User: A tryptophan sits in a loop of my target, Redoxin from Burkholderiales, just ahead of two closely spaced cysteines. What does a minibinder need at this site?

Target: MNTPTTPDAPTPSPSRPPRRLLLGSAVAATLAAGAGWDWWQSQRPAPVPGSPDGVPDFWEKTFVTPTADGTQLALRQFQHQPLLLNFWATWCPPCVAEMPLLNRFFQQQRAKGWQVLGIAIDKPAAVQQFLARQPVDFPVALASVEGQDLARALGNLGGGLPFSVLLAADGQVQQRKIGQVTAQLLQSWSALH

Starting binder: SELEELQFLFNNAQDKLQDHQQEFQQRLQQGLSEEEEQKDEQQLQQYQQAYDYYQNKLEELQQ

Folding the sequences together gives this model.
């Protein structure tokens, strides 16, 4: 019995116009489509299917990184991949305590397509000094009020740190954790992929 | 060394706590909404907890 129950009801590709009649769809469709297409675009929110929790412009957000160049990082770099967002600060003891664990998770899971992004809610100089002493392999973004606002929009209303959010490859939030993660939690999260 | 790392982390937490205490007092004198005051108090508690944590770790390491 090798036959799965095929879903042999192929959703026909929406393709075949039923009436081959030259669907003169060609006719005025193009002419009328100009105005209707603009209206339709504004109604069809291809805008980010997979925007986490409907956060507006999530994938368009950019942050400065703690590199010497001040290179910028856009969240869209992580689109279409499983992503672990980690909101942290250099003064936060559980944040600091979990950093080696997050780094090990990144090292182990990156070959499977996992991304990790640390969003530091802290002053640039403090983050730079911390990372010079305790480097990580995953990218870090420098944040300000925008980082706090993003964490709140993703469900951290109290502002507690650390705060971790797991996004699926389609951008949907799969898990949230306020507080320090454990190796067991991270392993269970990796299995959801 | 572990002592040097803990001292660095303690100094960082101490600076955050001290700076926030001063800024919070200034904002209180200028007037805060109830929501703003709750956020400042919550942040103050987080900085205090971080300070206390690293102070205790330093004491443990030096015993």
């Amino acid at each position: 019995m090798n036959t799965p129950t095929t879903p042999d009801a192929p959703t026909p590709s929406p393709s075949r116009p039923p009436r081959r009649l030259l669907l003169g769809s060609a006719v005025a469709a193009t002419l009328a489509a100009g105005a209707g297409w603009d209206w339709w675009q504004s109604q069809r929110p291809a805008p980010v299917p997979g925007s986490p929790d409907g956060v507006p412009d999530f994938w368009e957000k950019t942050f400065v990184t703690p590199t010497a160049d001040g290179t910028q990082l856009a969240l869209r770099q992580f689109q279409h991949q499983p992503l672990l967002l980690n909101f942290w600060a250099t003064w936060c003891p559980p944040c600091v305590a979990e950093m080696p664990l997050l780094n090990r998770f990144f090292q182990q899971q990156r070959a499977k397509g996992w991304q990790v992004l640390g969003i530091a809610i802290d002053k640039p100089a403090a983050v730079q000094q911390f990372l010079a002493r305790q480097p990580v392999d995953f990218p870090v973004a420098l944040a300000s009020v925008e980082g706090q606002d993003l964490a709140r929009a993703l469900g951290n209303l109290g502002g507690g740190l650390p705060f971790s959010v797991l996004l699926a490859a389609d951008g949907q939030v799969q898990q949230r954790k306020i507080g320090q993660v454990t190796a067991q939690l991270l392993q269970s999260w990796s299995a959801l992929h | 060394s572990e002592l040097e790392e803990l001292q660095f982390l303690f100094n960082n937490a101490q600076d955050k706590l001290q700076d926030h205490q001063q800024e919070f007092q200034q904002r209180l004198q200028q007037g805060l909404s109830e929501e703003e005051e709750q956020k400042d108090e919550q942040q103050l508690q987080q900085y205090q907890q971080a300070y206390d944590y690293y102070q205790n770790k330093l004491e443990e390491l030096q015993q």

Advisor: Every structure and binding effect here is a computational prediction, with no experimental measurement behind it. That tryptophan is the target's W91. The binder has 63 residues, so any higher number belongs to the target.

On the binder's first helix, E5 pairs with R133, F8 and L9 lie against F130, N12 hydrogen-bonds to T90, and K16 meets W91 and D122. On its second helix, Q46, Y47 and A50 gather around W91, while A50, Y53 and Y54 contact P93. Each trial mutates the template, meaning the best design so far.

User: Is predicted binding stronger or weaker with E5S/F8D/Y53L?

Advisor: Much weaker. The variant has no reliable pose, so only the old contacts offer clues. Serine cannot reproduce E5's salt bridge to target R133, aspartate puts a charge where F8 lies against Q129, F130 and R133, and leucine replaces the ring on P93. Any of these could contribute.

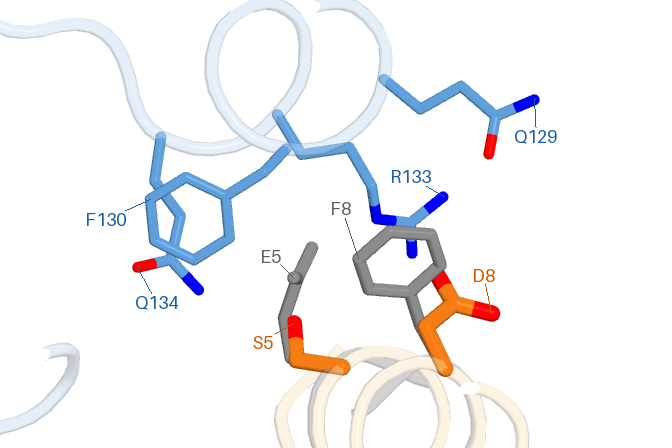
F8D and E5S are overlaid on the template's pose, with old side chains gray, new ones orange, and target Q129, F130, R133 and Q134 blue. Dashes in these pictures mark polar contacts in a single prediction; the description keeps to bonds found in a majority of the models.

User: Relative to the template, is N12L/Q43M/A50I a tighter or a looser binder?

Advisor: Far looser, as modelled. L12 trades the hydrogen bond to target T90 for contact with A126 and F130, M43 loses a faint touch on W91, and I50 still meets W91 and P93. The binder shifts, gaining a D19 salt bridge to K123 but losing K16's to D122 and Q46's contact with W91. The new hydrophobic contacts apparently do not repay the disruption.

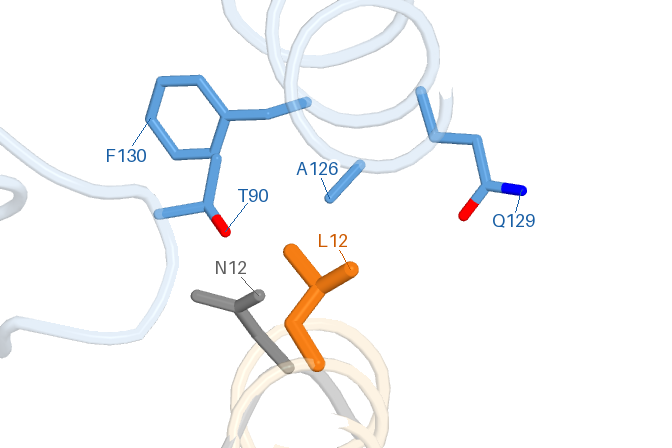
N12L is shown near target T90, A126 and F130, with the old binder overlaid on the new pose.

User: Give me a call on Q46M/Y47A/Y53L: keep, cut, or indifferent?

Advisor: Cut; predicted binding worsens greatly, and no dependable pose emerges. In the template, Q46 and Y47 rest against target W91, and Y53 against P93. Removing two aromatic rings plausibly strips away much of the surface covering that pair.

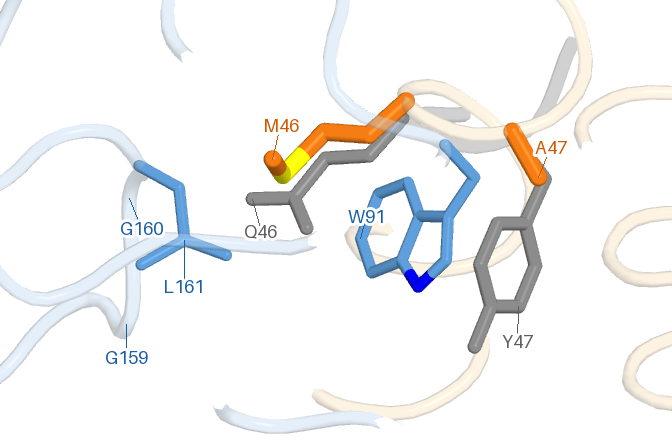
Q46M and Y47A are shown with target W91, G159, G160 and L161.

User: Which word fits the binding of N12S/Y47E/A50L, stronger or weaker?

Advisor: Weaker by a large predicted margin, with the binder's placement uncertain. Serine may be too short for N12's bond to target T90, glutamate brings a charge beside W91, and leucine may crowd W91 and P93. This trial cannot separate those effects.

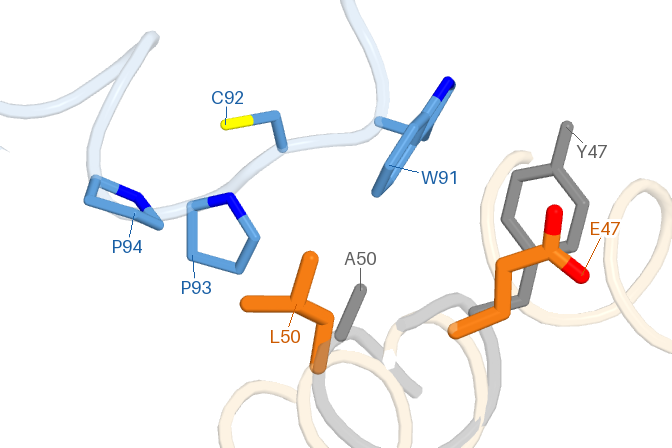
A50L and Y47E are overlaid on the template's pose beside target W91, C92, P93 and P94.

User: Does F10L bind more tightly or more loosely than the template?

Advisor: Much more loosely, the prediction says. Neither phenylalanine nor leucine at this first-helix position makes lasting contact with the target, so the contacts do not explain the result.

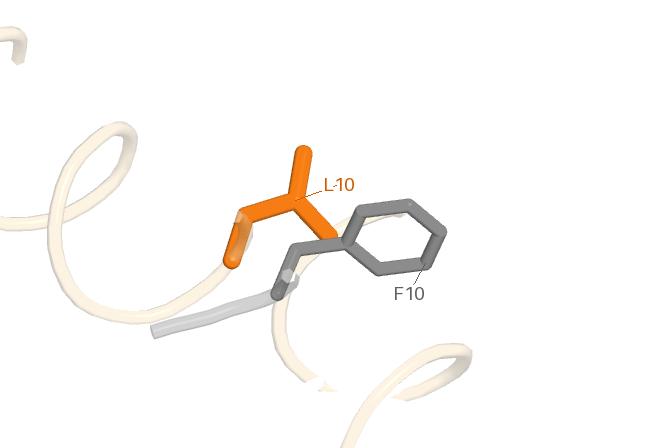
F10L is shown with no target residue near enough to draw.

User: Keep, cut, or indifferent for F8Q/K39R/Y53W?

Advisor: Cut; computed binding worsens. Q8 only grazes target Q129, giving up the ring's broad contact. R39, on the second helix, brings its positive charge near target R152, which may repel it, while W53 stays on P93. Elsewhere L9 gains T90, A13 gains W91 and D19 pairs with K123, but E5 and K16 lose their salt bridges.

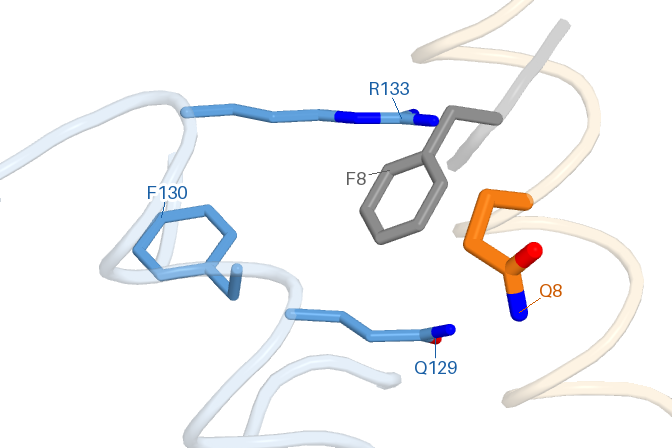
F8Q is shown with target Q129, F130 and R133.

User: Stronger or weaker binding for N12L/K39D/Y54M?

Advisor: Far weaker in the prediction, without a trustworthy pose. Leucine's side chain cannot hydrogen-bond to target T90, and methionine replaces a ring lying on P93, whereas K39 has no stable contact to lose. N12L appears in a second poor variant, though again in company.

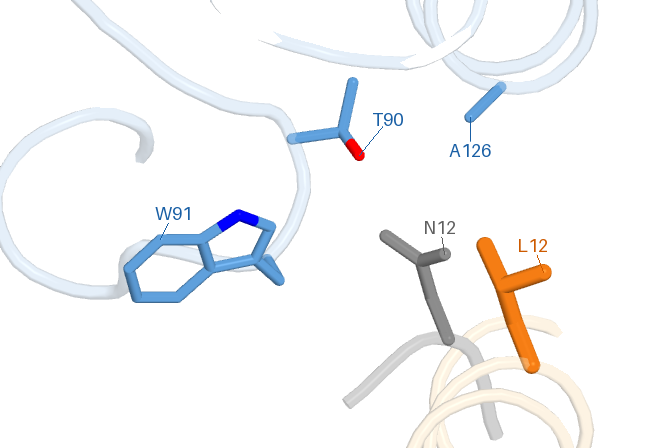
N12L is overlaid on the template's pose near target T90, W91 and A126.

User: Against the template, is E5S/F8S/Y47A tighter or looser?

Advisor: It is predicted to be much looser and cannot be placed reliably. Small side chains replace E5 at target R133 and Q134, F8 at the F130 patch, and Y47 at W91. Both binder helices probably lose support at once.

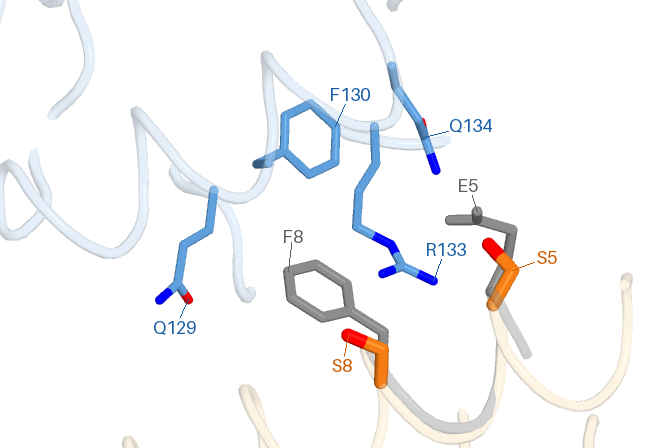
F8S and E5S are overlaid on the template's pose near target Q129, F130, R133 and Q134.

User: What is the call on L9I/Y47A/Y53D: keep, cut, or indifferent?

Advisor: Cut; expected binding falls sharply, and the pose is unresolved. L9 fits against target V96 and F130, where isoleucine's earlier branching may fit differently. The other mutations take a ring off W91 and put a charge by nonpolar P93, so L9I cannot be singled out.

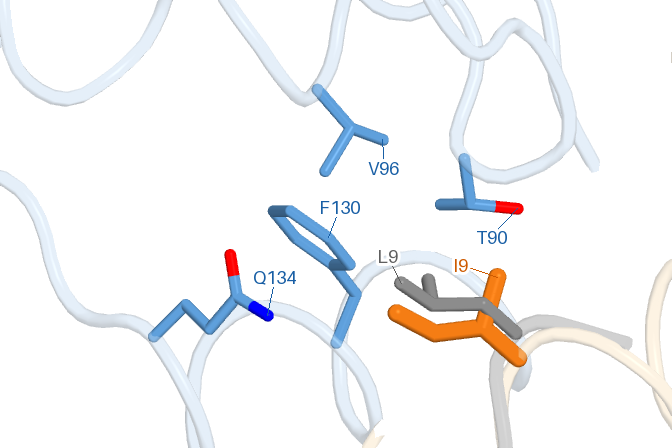
L9I is overlaid on the template's pose near target T90, V96 and F130.

User: Pick the word for K39Y's binding: stronger or weaker?

Advisor: Stronger, as predicted, and this becomes the template. Where lysine has no lasting partner, tyrosine lies against target R152, G158 and G159. An uncharged ring plausibly suits both the arginine and the exposed backbone of a glycine loop. Binder Q46 also gains hydrogen bonds to the backbone of G159 and L161, and D19 pairs with K123 as K16 lets go of D122.

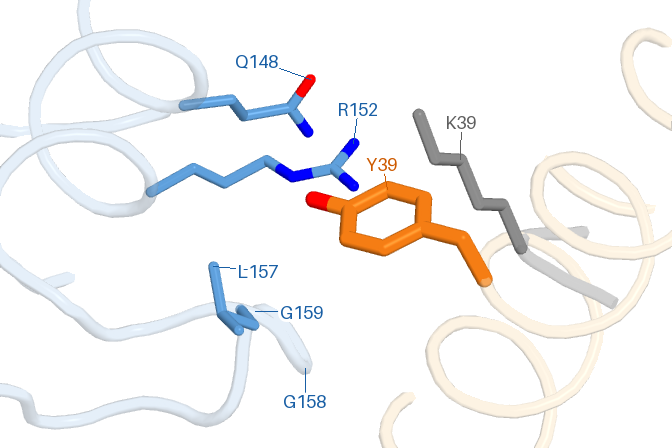
K39Y is shown with target R152, L157, G158 and G159.

User: Is E4D/A50G/Y53W tighter or looser than this template?

Advisor: Tighter by prediction, so all three mutations join K39Y in the template. D4 loses a faint touch on target R133, G50 only brushes W91 and P93, and W53 holds P93 with a larger ring. On the first helix, F8 gains A126, L9 gains T90 and A13 gains W91, although E5 loses its salt bridge to R133. Glycine may let the binder settle closer, but the L9 and A13 contacts also appear in the earlier Y53W variant, so the credit stays with the group.

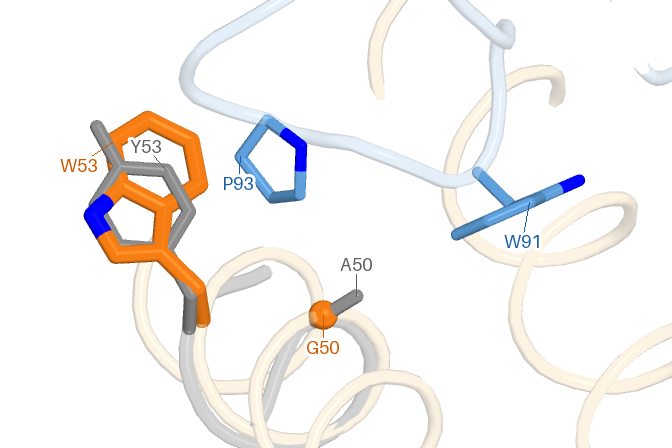
A50G and Y53W are shown with target W91 and P93.

User: For Y47W, is it keep, cut, or indifferent?

Advisor: Cut; modelled binding is far worse. Tyrosine contacts target W91, while tryptophan also reaches C92 and P93, and the pose shifts. The larger ring probably fits only by displacing the binder, so touching more residues need not help.

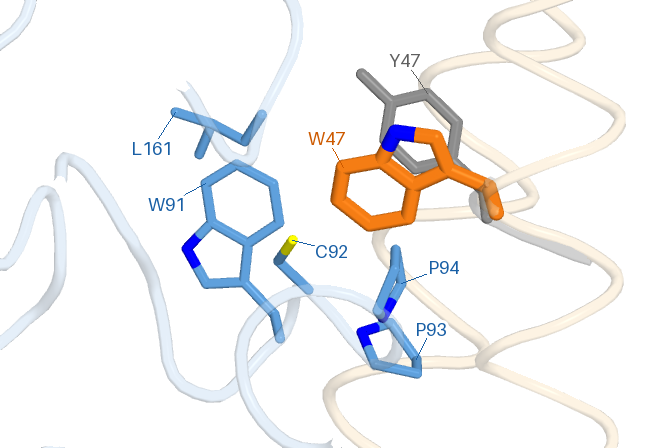
Y47W is shown near target W91, C92 and P93, with the old binder overlaid on the new pose.

User: Does F8Q/D15E/Y47I make binding stronger or weaker?

Advisor: Neither; it is predicted to be about equal, and the template stays. Q8 exchanges the ring's packing for a hydrogen bond to target Q129. The longer E15 forms a salt bridge with K123, which D15 hardly reaches, and I47 preserves contact with W91. E5, N12 and Y39 also pick up contacts with R133, A126 and L157, respectively. Gains may be offsetting losses.

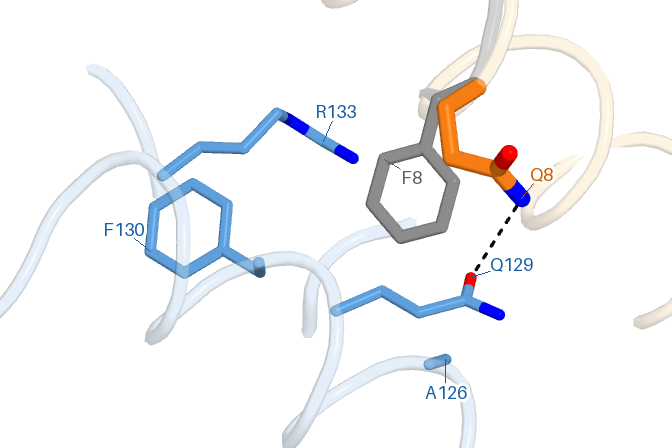
F8Q is shown with target A126, Q129, F130 and R133.

User: Compared with the template, is L9V/Q43E/Y47H tighter or looser?

Advisor: Far looser, as computed, with no settled pose. Valine shortens L9's reach toward target T90, V96 and F130, glutamate adds a charge where Q43 meets G159, and histidine offers W91 a smaller, more polar ring. Each is a possible cause.

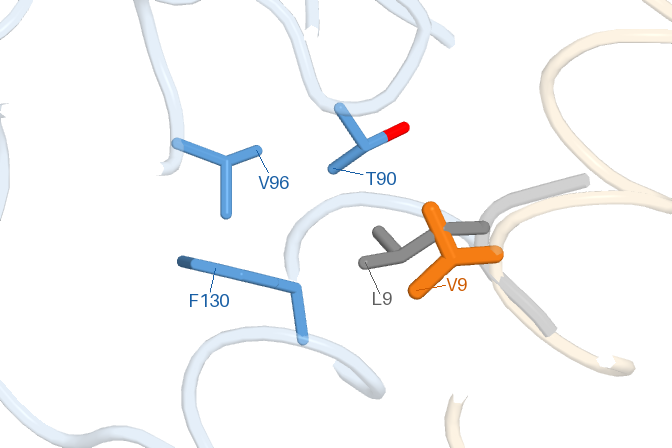
L9V is overlaid on the template's pose near target T90, V96 and F130.

User: Your call on Y39E: keep, cut, or indifferent?

Advisor: Cut; predicted binding worsens. The template's tyrosine rests on target G158, while glutamate finds no steady partner, even with R152 in the neighbourhood. This suggests the position rewards a ring against the loop more than an opposite charge.

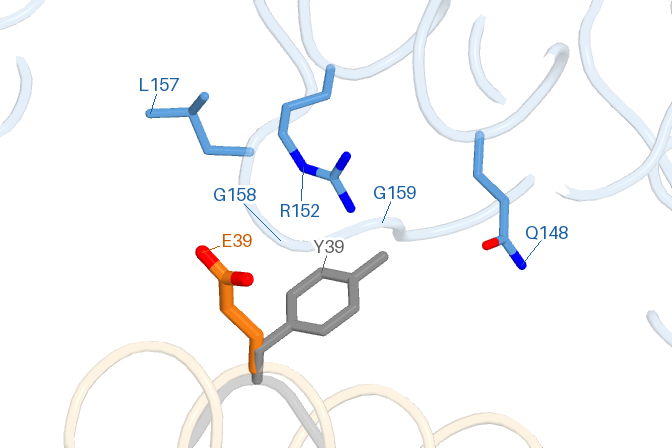
Y39E is shown with target R152, L157, G158 and G159.

User: Is binding stronger or weaker with K16R?

Advisor: Neither; computed affinity roughly matches the template's, so K16 stays. Both side chains lie against target W91, presumably through their long aliphatic stems. Binder Y39 adds contact with G159, without evident benefit.

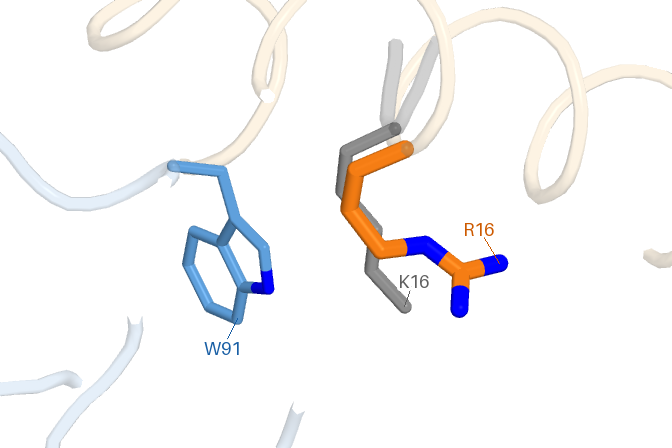
K16R is shown with target W91.

User: Is N12V/A13Y/Y47D a tighter or a looser binder than the template?

Advisor: Much looser in the prediction, with no credible pose. Valine lacks N12's polar group for target T90, tyrosine may overfill A13's space against W91, and aspartate replaces Y47's ring with a short, charged group beside that same tryptophan.

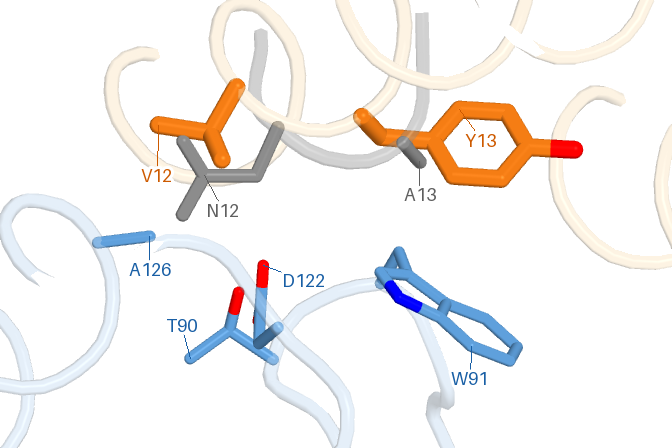
N12V and A13Y are overlaid on the template's pose near target T90, W91, D122 and A126.

User: Which design comes out best, and what does this target want?

Advisor: The best carries E4D/K39Y/A50G/Y53W. It is predicted to bind far better than the start, and its interface is modelled with confidence.

Final binder: SELDELQFLFNNAQDKLQDHQQEFQQRLQQGLSEEEEQYDEQQLQQYQQGYDWYQNKLEELQQ

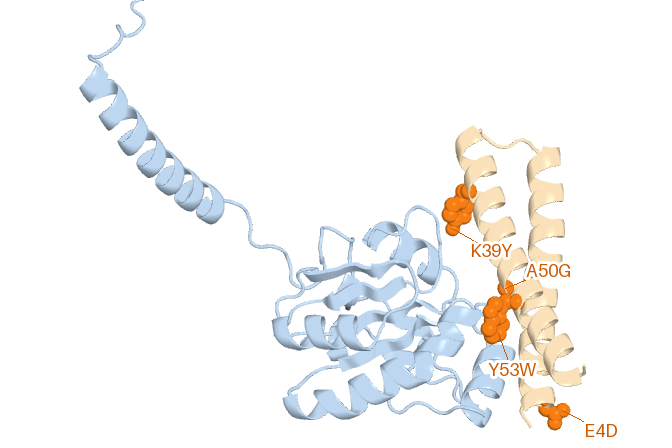
The final complex is shown with the target pale blue, the binder pale orange, and side chains that differ from the start as orange spheres.

The predictions favor a snug enclosure of target W91 by binder A13, K16, Q46, Y47 and Y54, with W53 and Y54 covering P93. Position 16 accepts lysine or arginine. Position 47 suits tyrosine and tolerates isoleucine in one combination, whereas tryptophan alone does badly, as does every combination with alanine, histidine or an acid there. Small residues appear preferable at 13 and 50, though that evidence comes from grouped mutations.

At the target's glycine loop, the predictions favor tyrosine at 39 over a charged residue, the only gain traced to a single mutation, with Q46 bonding to the loop's backbone. On the first helix, they support keeping L9 against V96 and F130, N12 bonded to T90, and an acid such as D19 facing K123. F8 covers the F130 patch, although glutamine is tolerated there alongside D15E/Y47I.

They argue against extra bulk or acids beside W91, and against assuming that a residue without target contacts, such as binder F10, is free to change.